A nanobody against a helix-turn-helix domain protein from Cyanobacterium

The starting design is a nanobody that meets both helices and loops of its target, a helix-turn-helix domain protein from Cyanobacterium. All structures and binding effects here are predictions drawn from computer-built interfaces, not measurements.

Target sequence: MTTEIINKNGKDYAVIPYDFYQKLIEDAEMLADIKAYDTAKNKSEETFPFEVVDSICLKGENPIKVYRQYRGISIIELSKKTKIDVQELEKIENNIYIATQKNLEKIAENLKIDLDMIT

Starting binder, numbered sequentially rather than by an antibody convention: EVQLVESGGGLVQAGGFLRLSCELRGSTLSLSIMAWFRQAPGKEREFVAGMRITTIYAEFVKGRFTISRDNAKSTVYLQMSSLKPEDTAIYFCARRRGFTYSGFEDKYDYWGRGTQVTVSS

Predicted complex (target, then binder):
């Protein structure tokens, strides 16, 4: 597809469909948000593979589930360590309902991640 | 400037229905985490529902409320059904940038003025 270029006052302007322009703006904003999230993650001194960030940011997977799986911890193990019922953890990990502050703190501690990664 | 405008509150009998609306102005709805909070008299604000790619609800909702959105209208909705007197509160729309849901009001950067919901016995 050839983009039309027009010159005005010595500056070049591209003519593109408005819906394509909107998509470009949304993609740019999404990339900025991903960078901000990645910067917050770096405060923990641990680096995570892009697959982890992609799952959370682009695919919308619950970060508790993603980080638990990355740590190689079963939901049963996490239940025992946090003293949160398996059924409750499943509901949290599947976005059925939001975890309490106390439960989020226990989860973050036992997954060895900063609380900001899951709130 | 980013603004959130709620509407749709009112008086309804127990067991009834109500749909709240929240228009997001000055920012892209599809990239925002949108949430509903509520505050009953004498109580703290509490999380009700949130939406980005997925949806999430407070446990007390128990399937009675549904959050949804219309990106073309830049509007988020809260469809409330099986309403109870304890659902009486001012309902606030809130916006957060980012990728993780939060039940903590200090994580949201913009708030609407709220819309009153009153559920009579």
């Amino acid at each position: 597809m050839t983009t039309e270029i027009i010159n005005k006052n010595g500056k070049d302007y591209a003519v593109i469909p408005y819906d394509f322009y909107q998509k470009l703006i949304e993609d740019a904003e999404m990339l900025a948000d991903i960078k901000a999230y990645d910067t917050a993650k770096n405060k923990s001194e641990e680096t995570f593979p892009f697959e982890v960030v992609d799952s959370i940011c682009l695919k919308g997977e619950n970060p508790i589930k993603v980080y638990r799986q990355y740590r190689g911890i079963s939901i049963i193990e996490l239940s025992k360590k946090t003293k949160i019922d398996v059924q409750e953890l499943e509901k949290i990990e599947n976005n059925i309902y939001i975890a309490t502050q106390k439960n989020l703190e226990k989860i973050a501690e036992n997954l060895k991640i900063d609380l900001d990664m899951i709130t | 400037e980013v603004q959130l405008v709620e509407s749709g509150g009112g008086l309804v009998q127990a067991g009834g229905f109500l749909r709240l609306s929240c228009e997001l102005r000055g920012s892209t709805l599809s990239l925002s985490i949108m949430a509903w909070f509520r505050q009953a008299p004498g109580k703290e604000r509490e999380f009700v529902a949130g939406m980005r790619i997925t949806t999430i609800y407070a446990e007390f909702v128990k399937g009675r409320f549904t959050i949804s959105r219309d990106n073309a209208k830049s509007t988020v909705y809260l469809q409330m059904s099986s309403l109870k007197p304890e659902d009486t509160a001012i309902y606030f729309c809130a916006r957060r940038r980012g990728f993780t849901y939060s039940g903590f009001e200090d994580k949201y950067d913009y708030w609407g003025r709220g819309t009153q919901v009153t559920v009579s016995s």

The binder's CDR1 lies against the target helix carrying E26, E29 and M30. CDR2 reaches the target's I56, C57 and G60 and runs along its loop from N95 to I98. CDR3 spans a helical surface around the target's I34 and the chain end at T119. Every mutation is made in the binder, on the best design so far.

1. Q: The binder's Y57, in CDR2, hydrogen-bonds backbone to backbone with target I98. If I introduce Y57->W, does predicted binding go down? A: Yes, it drops steeply, and no reliable placement on the target emerges. Tryptophan keeps the same backbone atoms, so the lost bond is not a simple matter of chemistry; the larger ring may disturb how this segment sits.

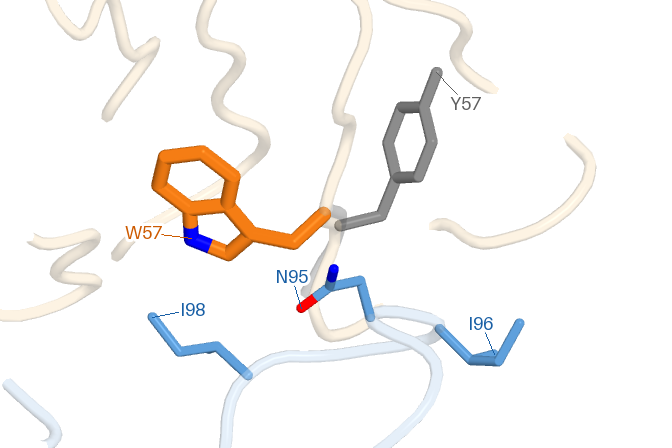
Y57->W is laid onto the earlier pose near target N95, I96 and I98, with the old side chain gray, the new one orange and target residues blue. Only one of the repeated predictions is pictured each time, with dashes for its possible hydrogen bonds; the text counts only contacts that most of the models share.

2. Q: Besides Y57 at the target's I98, consider the binder's F99, in CDR3, nestled against target M30, D33, I34, Y37 and C57. Does Y57->L + F99->W reduce the predicted hold? A: Yes, the hold is greatly reduced, and the binding position becomes uncertain. Tryptophan could crowd that largely hydrophobic site, but Y57 changes too, so neither mutation can be blamed alone.

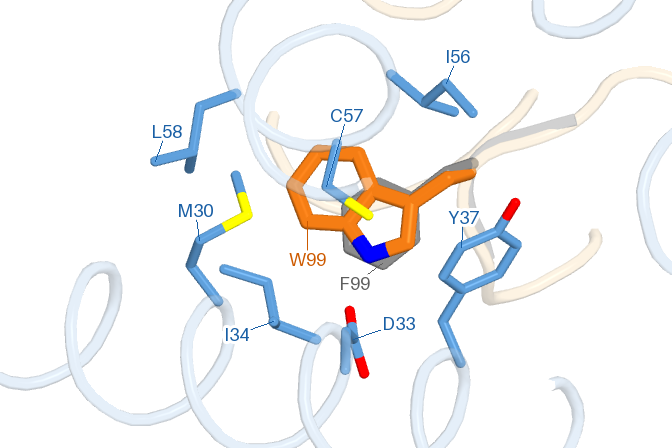
F99->W is overlaid on the earlier pose among target M30, D33, I34, Y37 and C57.

3. Q: The binder's Y101, in CDR3, only grazes target N95, I98, I118 and T119. With Y101->N, is modelled binding tightened or loosened? A: Loosened, by the look of it, with no dependable arrangement of the complex. Such light contacts hardly explain the loss; perhaps the ring fills space or supports CDR3 in a way that small, polar asparagine cannot.

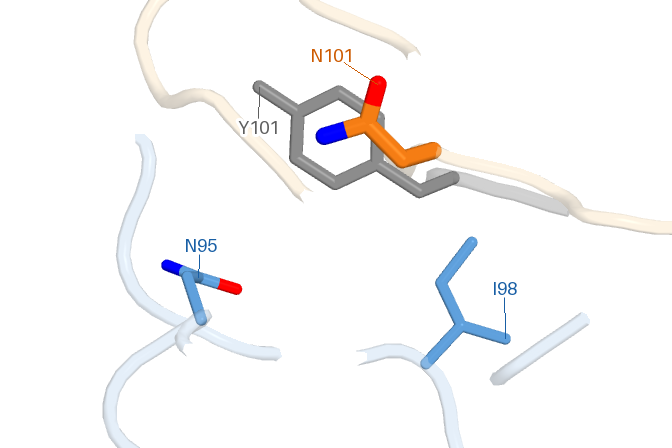
Y101->N is shown beside target N95 and I98.

4. Q: The binder's G103, also in CDR3, just brushes target I98. Would the G103->T variant be expected to bind more weakly than the best design so far, or more strongly? A: More weakly, most likely, and the model cannot place it with assurance. Glycine needs little room and permits unusual backbone angles, so branched threonine may crowd or strain the loop.

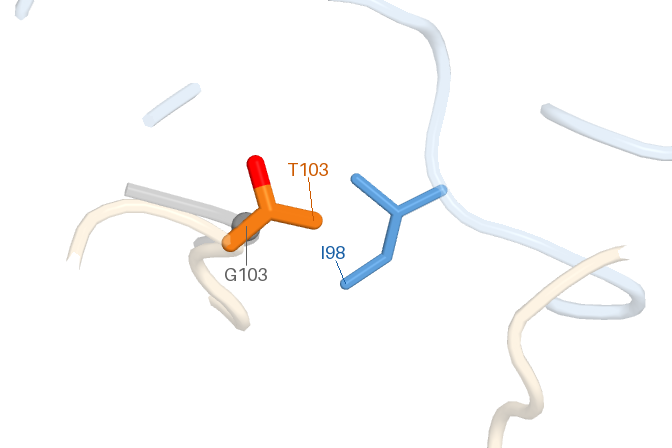
G103->T is shown next to target I98.

5. Q: The binder's E59, in CDR2, rests on target Y97. Its T100, in CDR3, touches target P63 and T119 and hydrogen-bonds to the latter's backbone. Is this binder improved by E59->H + T100->Y? A: It appears not; predicted binding worsens and the docking is unsettled. Tyrosine may be too long to reproduce threonine's close fit, though the histidine could also be responsible.

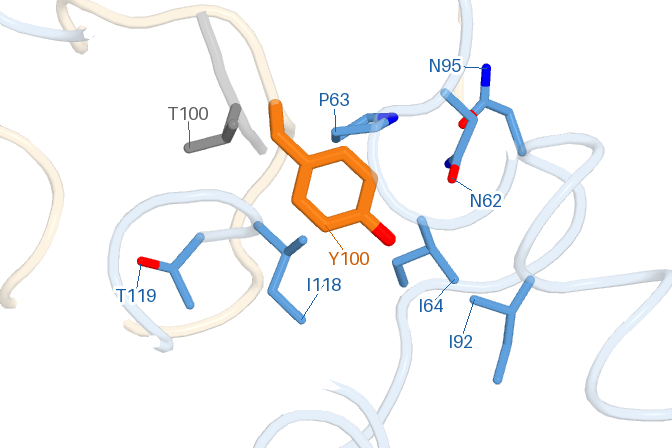
T100->Y is shown near target N62, P63, I118 and T119.

6. Q: The binder's L31, in CDR1, lies on target E26, E29 and M30, while Y57 pairs with the backbone of target I98. If I introduce L31->D + Y57->W, does computed binding go down? A: Yes, it falls sharply, leaving no trustworthy complex. Aspartate beside glutamates should be repelled, but Y57->W alone already gives a large predicted loss, so the aspartate's share is unknown.

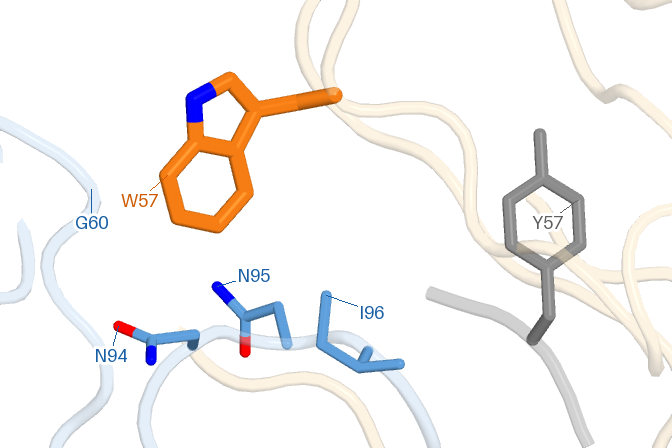
Y57->W is superimposed on the earlier pose near target G60, N94, N95 and I96.

7. Q: The binder's K107, in CDR3, forms a salt bridge with target D116, and Y57 has its backbone bond to target I98. Does Y57->N + K107->A reduce the predicted hold? A: Yes, by a wide margin, and the binder finds no convincing position. Alanine cannot form the salt bridge and asparagine lacks the aromatic ring; either loss, or both, could matter.

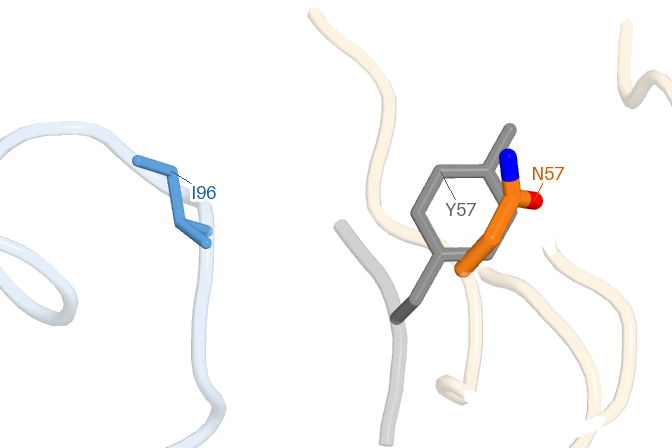
Y57->N is shown beside target I96.

8. Q: The binder's I56, in CDR2, sits against target N95, Y97 and I98. With I56->Q, is modelled binding tightened or loosened? A: Loosened, it seems, and the placement is doubtful. A polar amide is probably a poor partner for the target's tyrosine ring and isoleucine. The starting design remains the best design so far.

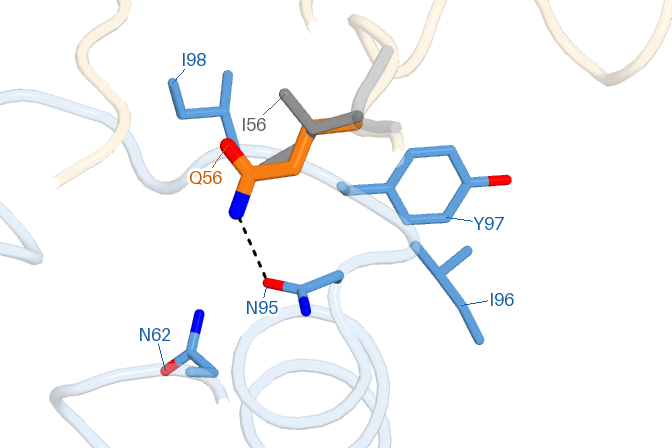
I56->Q is shown among target N62, N95, Y97 and I98.

9. Q: The binder's F104, in CDR3, contacts target Q101, L104 and T119. Would the F104->L variant be expected to bind more weakly or more strongly? A: More strongly, most likely, and the mutation is kept. Of those partners, leucine retains only Q101, and the binder's T28 loses its hydrogen bond to target E29. The contacts therefore do not explain the gain; a smaller hydrophobic group may simply fit more comfortably.

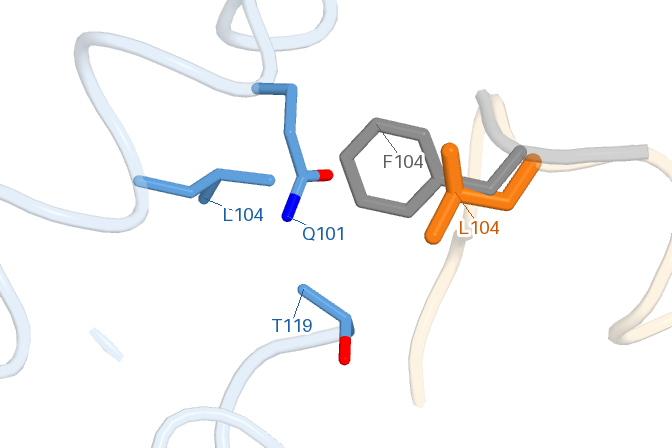
F104->L is shown with the target's Q101, L104 and T119.

10. Q: The binder's I53, in CDR2, leans on target G60. Is this binder improved by I53->V? A: It appears not; predicted binding worsens. Valine only skims target L58, K59 and G60. Because glycine offers no side chain to meet it, the binder probably needs isoleucine's extra carbon to close the gap.

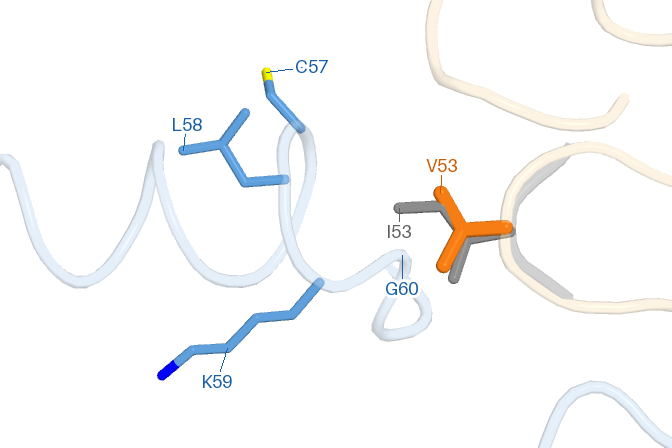
I53->V is shown facing target C57, L58, K59 and G60.

11. Q: The binder's R96, in CDR3, hydrogen-bonds to the backbone of target T119. If I introduce R96->G, does computed binding go down? A: Yes, it drops a long way, with no credible docking. Glycine removes the long, positive side chain that reaches the target's chain end, and may also leave CDR3 too flexible.

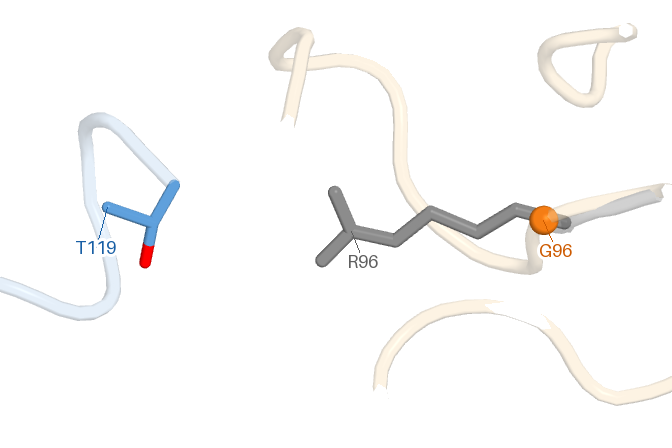
R96->G is laid onto the earlier pose beside target T119.

12. Q: Return to the binder's E59, which rests on target Y97. Does E59->M reduce the predicted hold? A: No, the hold becomes firmer, and the mutation joins F104->L. Methionine still lies on Y97, and an uncharged, sulfur-containing chain plausibly suits that ring better than a carboxylate. Elsewhere, the binder's Y57 adds a backbone bond to target I96, its Y101 settles against target N95, and its T28 regains the bond to target E29.

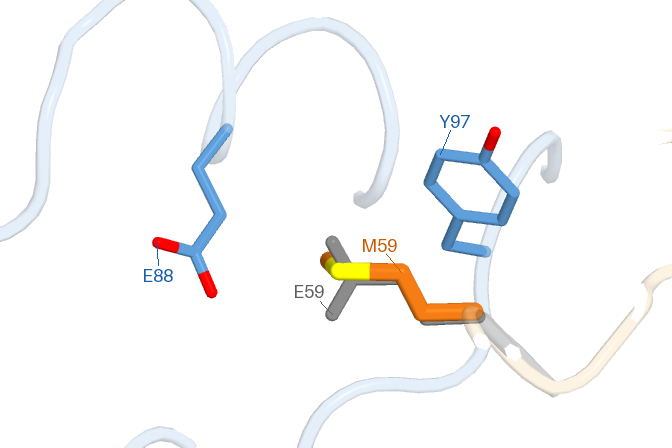
E59->M is shown near target E88 and Y97.

13. Q: The binder's L104 now touches target Q101. With L104->R, is modelled binding tightened or loosened? A: Seemingly neither, so leucine stays. Arginine makes only glancing contact with Q101, and the binder's K107 loses a contact with target T119. The position may be exposed enough to tolerate a flexible, charged chain.

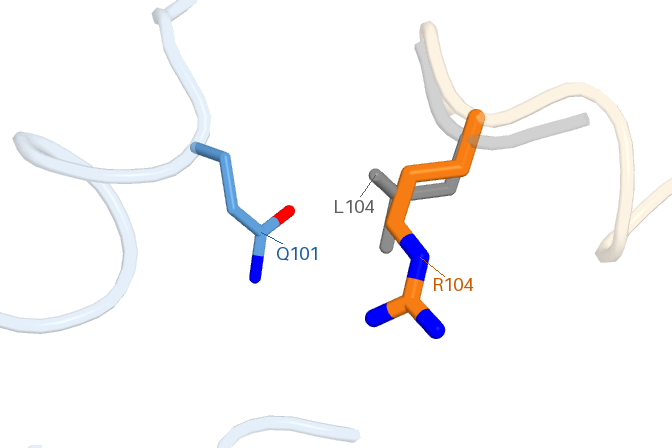
L104->R is shown beside target Q101.

14. Q: The binder's T28, in CDR1, touches target E26 and hydrogen-bonds to E29, while its I56 lies on target N95, Y97 and I98. Would T28->F + I56->M be expected to bind more weakly than the best design so far, or more strongly? A: More strongly, most likely, and both are carried forward. Phenylalanine gives up the hydrogen bond but spreads along the target helix over Q22, I25, E26 and E29. Methionine keeps isoleucine's partners and, unlike the glutamine tried earlier, remains hydrophobic. The binder's R97 gains a salt bridge to target E29, and its L104 reaches target T119; on target N95, binder T54 gains packing as Y101 loses it. Broader helix coverage is an attractive explanation, but neither mutation is tested alone.

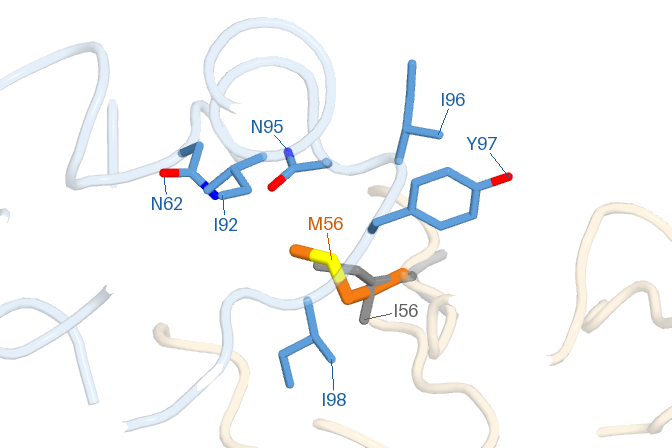
I56->M is shown among target N62, N95, Y97 and I98.

15. Q: The binder's A58, in CDR2, lightly touches target Y97 and I98. Is this binder improved by A58->L? A: It appears not; predicted binding is much worse, and the complex has no assured geometry. Leucine may be too bulky so close to the backbone pairing at neighbouring Y57.

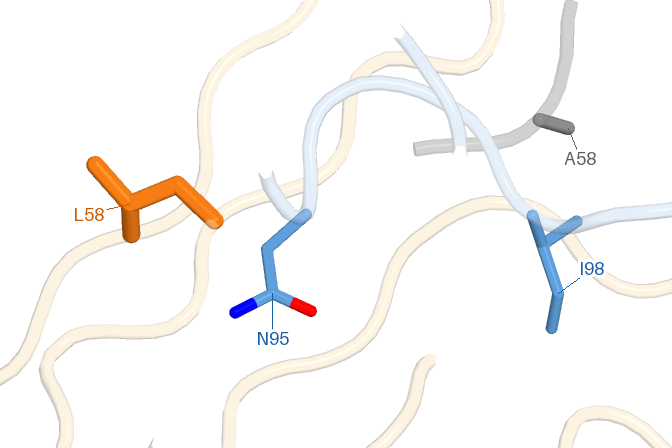
A58->L is overlaid on the earlier pose near target N95 and I98.

16. Q: The binder's Y57 now makes backbone hydrogen bonds with both I96 and I98 of the target. If I introduce Y57->R, does predicted binding go down? A: Yes, it drops heavily, again without a reliable placement. Every variant replacing this tyrosine fares badly, although only tryptophan and arginine are tested alone. Backbone contacts do not explain that preference; tyrosine may hold the segment in the shape needed for pairing.

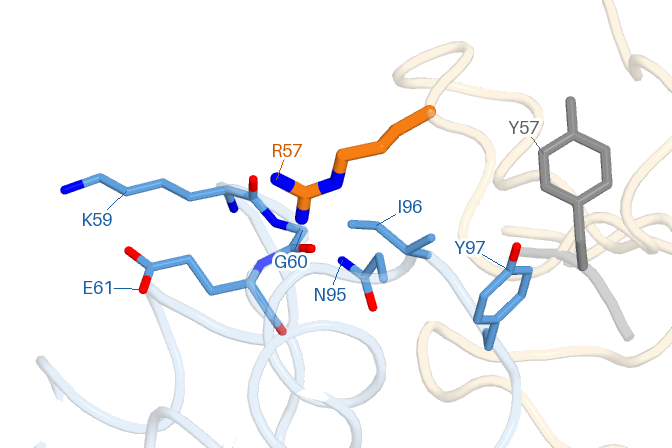
Y57->R is superimposed on the earlier pose near target K59, G60, E61, N95, I96 and Y97.

The best design overall comes from trial 14 and carries T28->F + I56->M + E59->M + F104->L. Its predicted binding is far better than the starting design's, and its interface is modelled with confidence.

Final binder: EVQLVESGGGLVQAGGFLRLSCELRGSFLSLSIMAWFRQAPGKEREFVAGMRITTMYAMFVKGRFTISRDNAKSTVYLQMSSLKPEDTAIYFCARRRGFTYSGLEDKYDYWGRGTQVTVSS

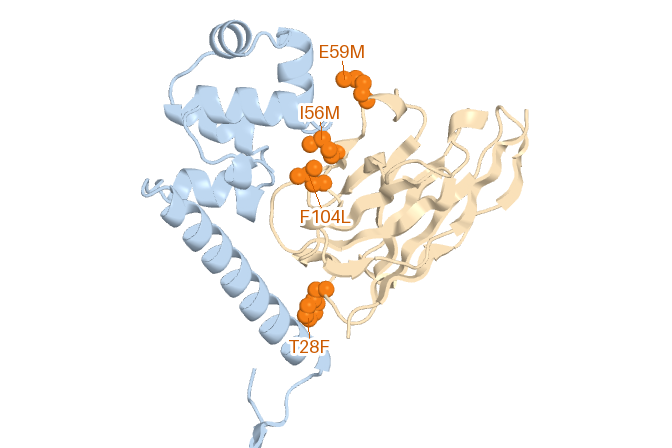
The final complex shows the target in pale blue and the binder in pale orange, with side chains that differ from the start as orange spheres.

So what does this target want? Along its loop from N95 to I98, the predictions favor backbone pairing through a tyrosine at binder position 57, with hydrophobic side chains at 56 and 59 and a small alanine at 58. Isoleucine is preferred to valine at binder position 53, opposite target G60. On the target's helices, the best model places the binder's F28, L31 and F99 against the surface, with R97 pairing with target E29 and D33, though these contributions are not isolated. Near the target's chain end, the predictions favor keeping the binder's R96 and Y101, while its T100 and K107 have less direct support. At binder position 104, leucine is favored over phenylalanine, and arginine does about as well as leucine. The changes to avoid, by these predictions, are replacing the binder's Y57, stripping the side chain from R96, adding bulk at A58 or G103, and putting a polar amide at position 56 or 101.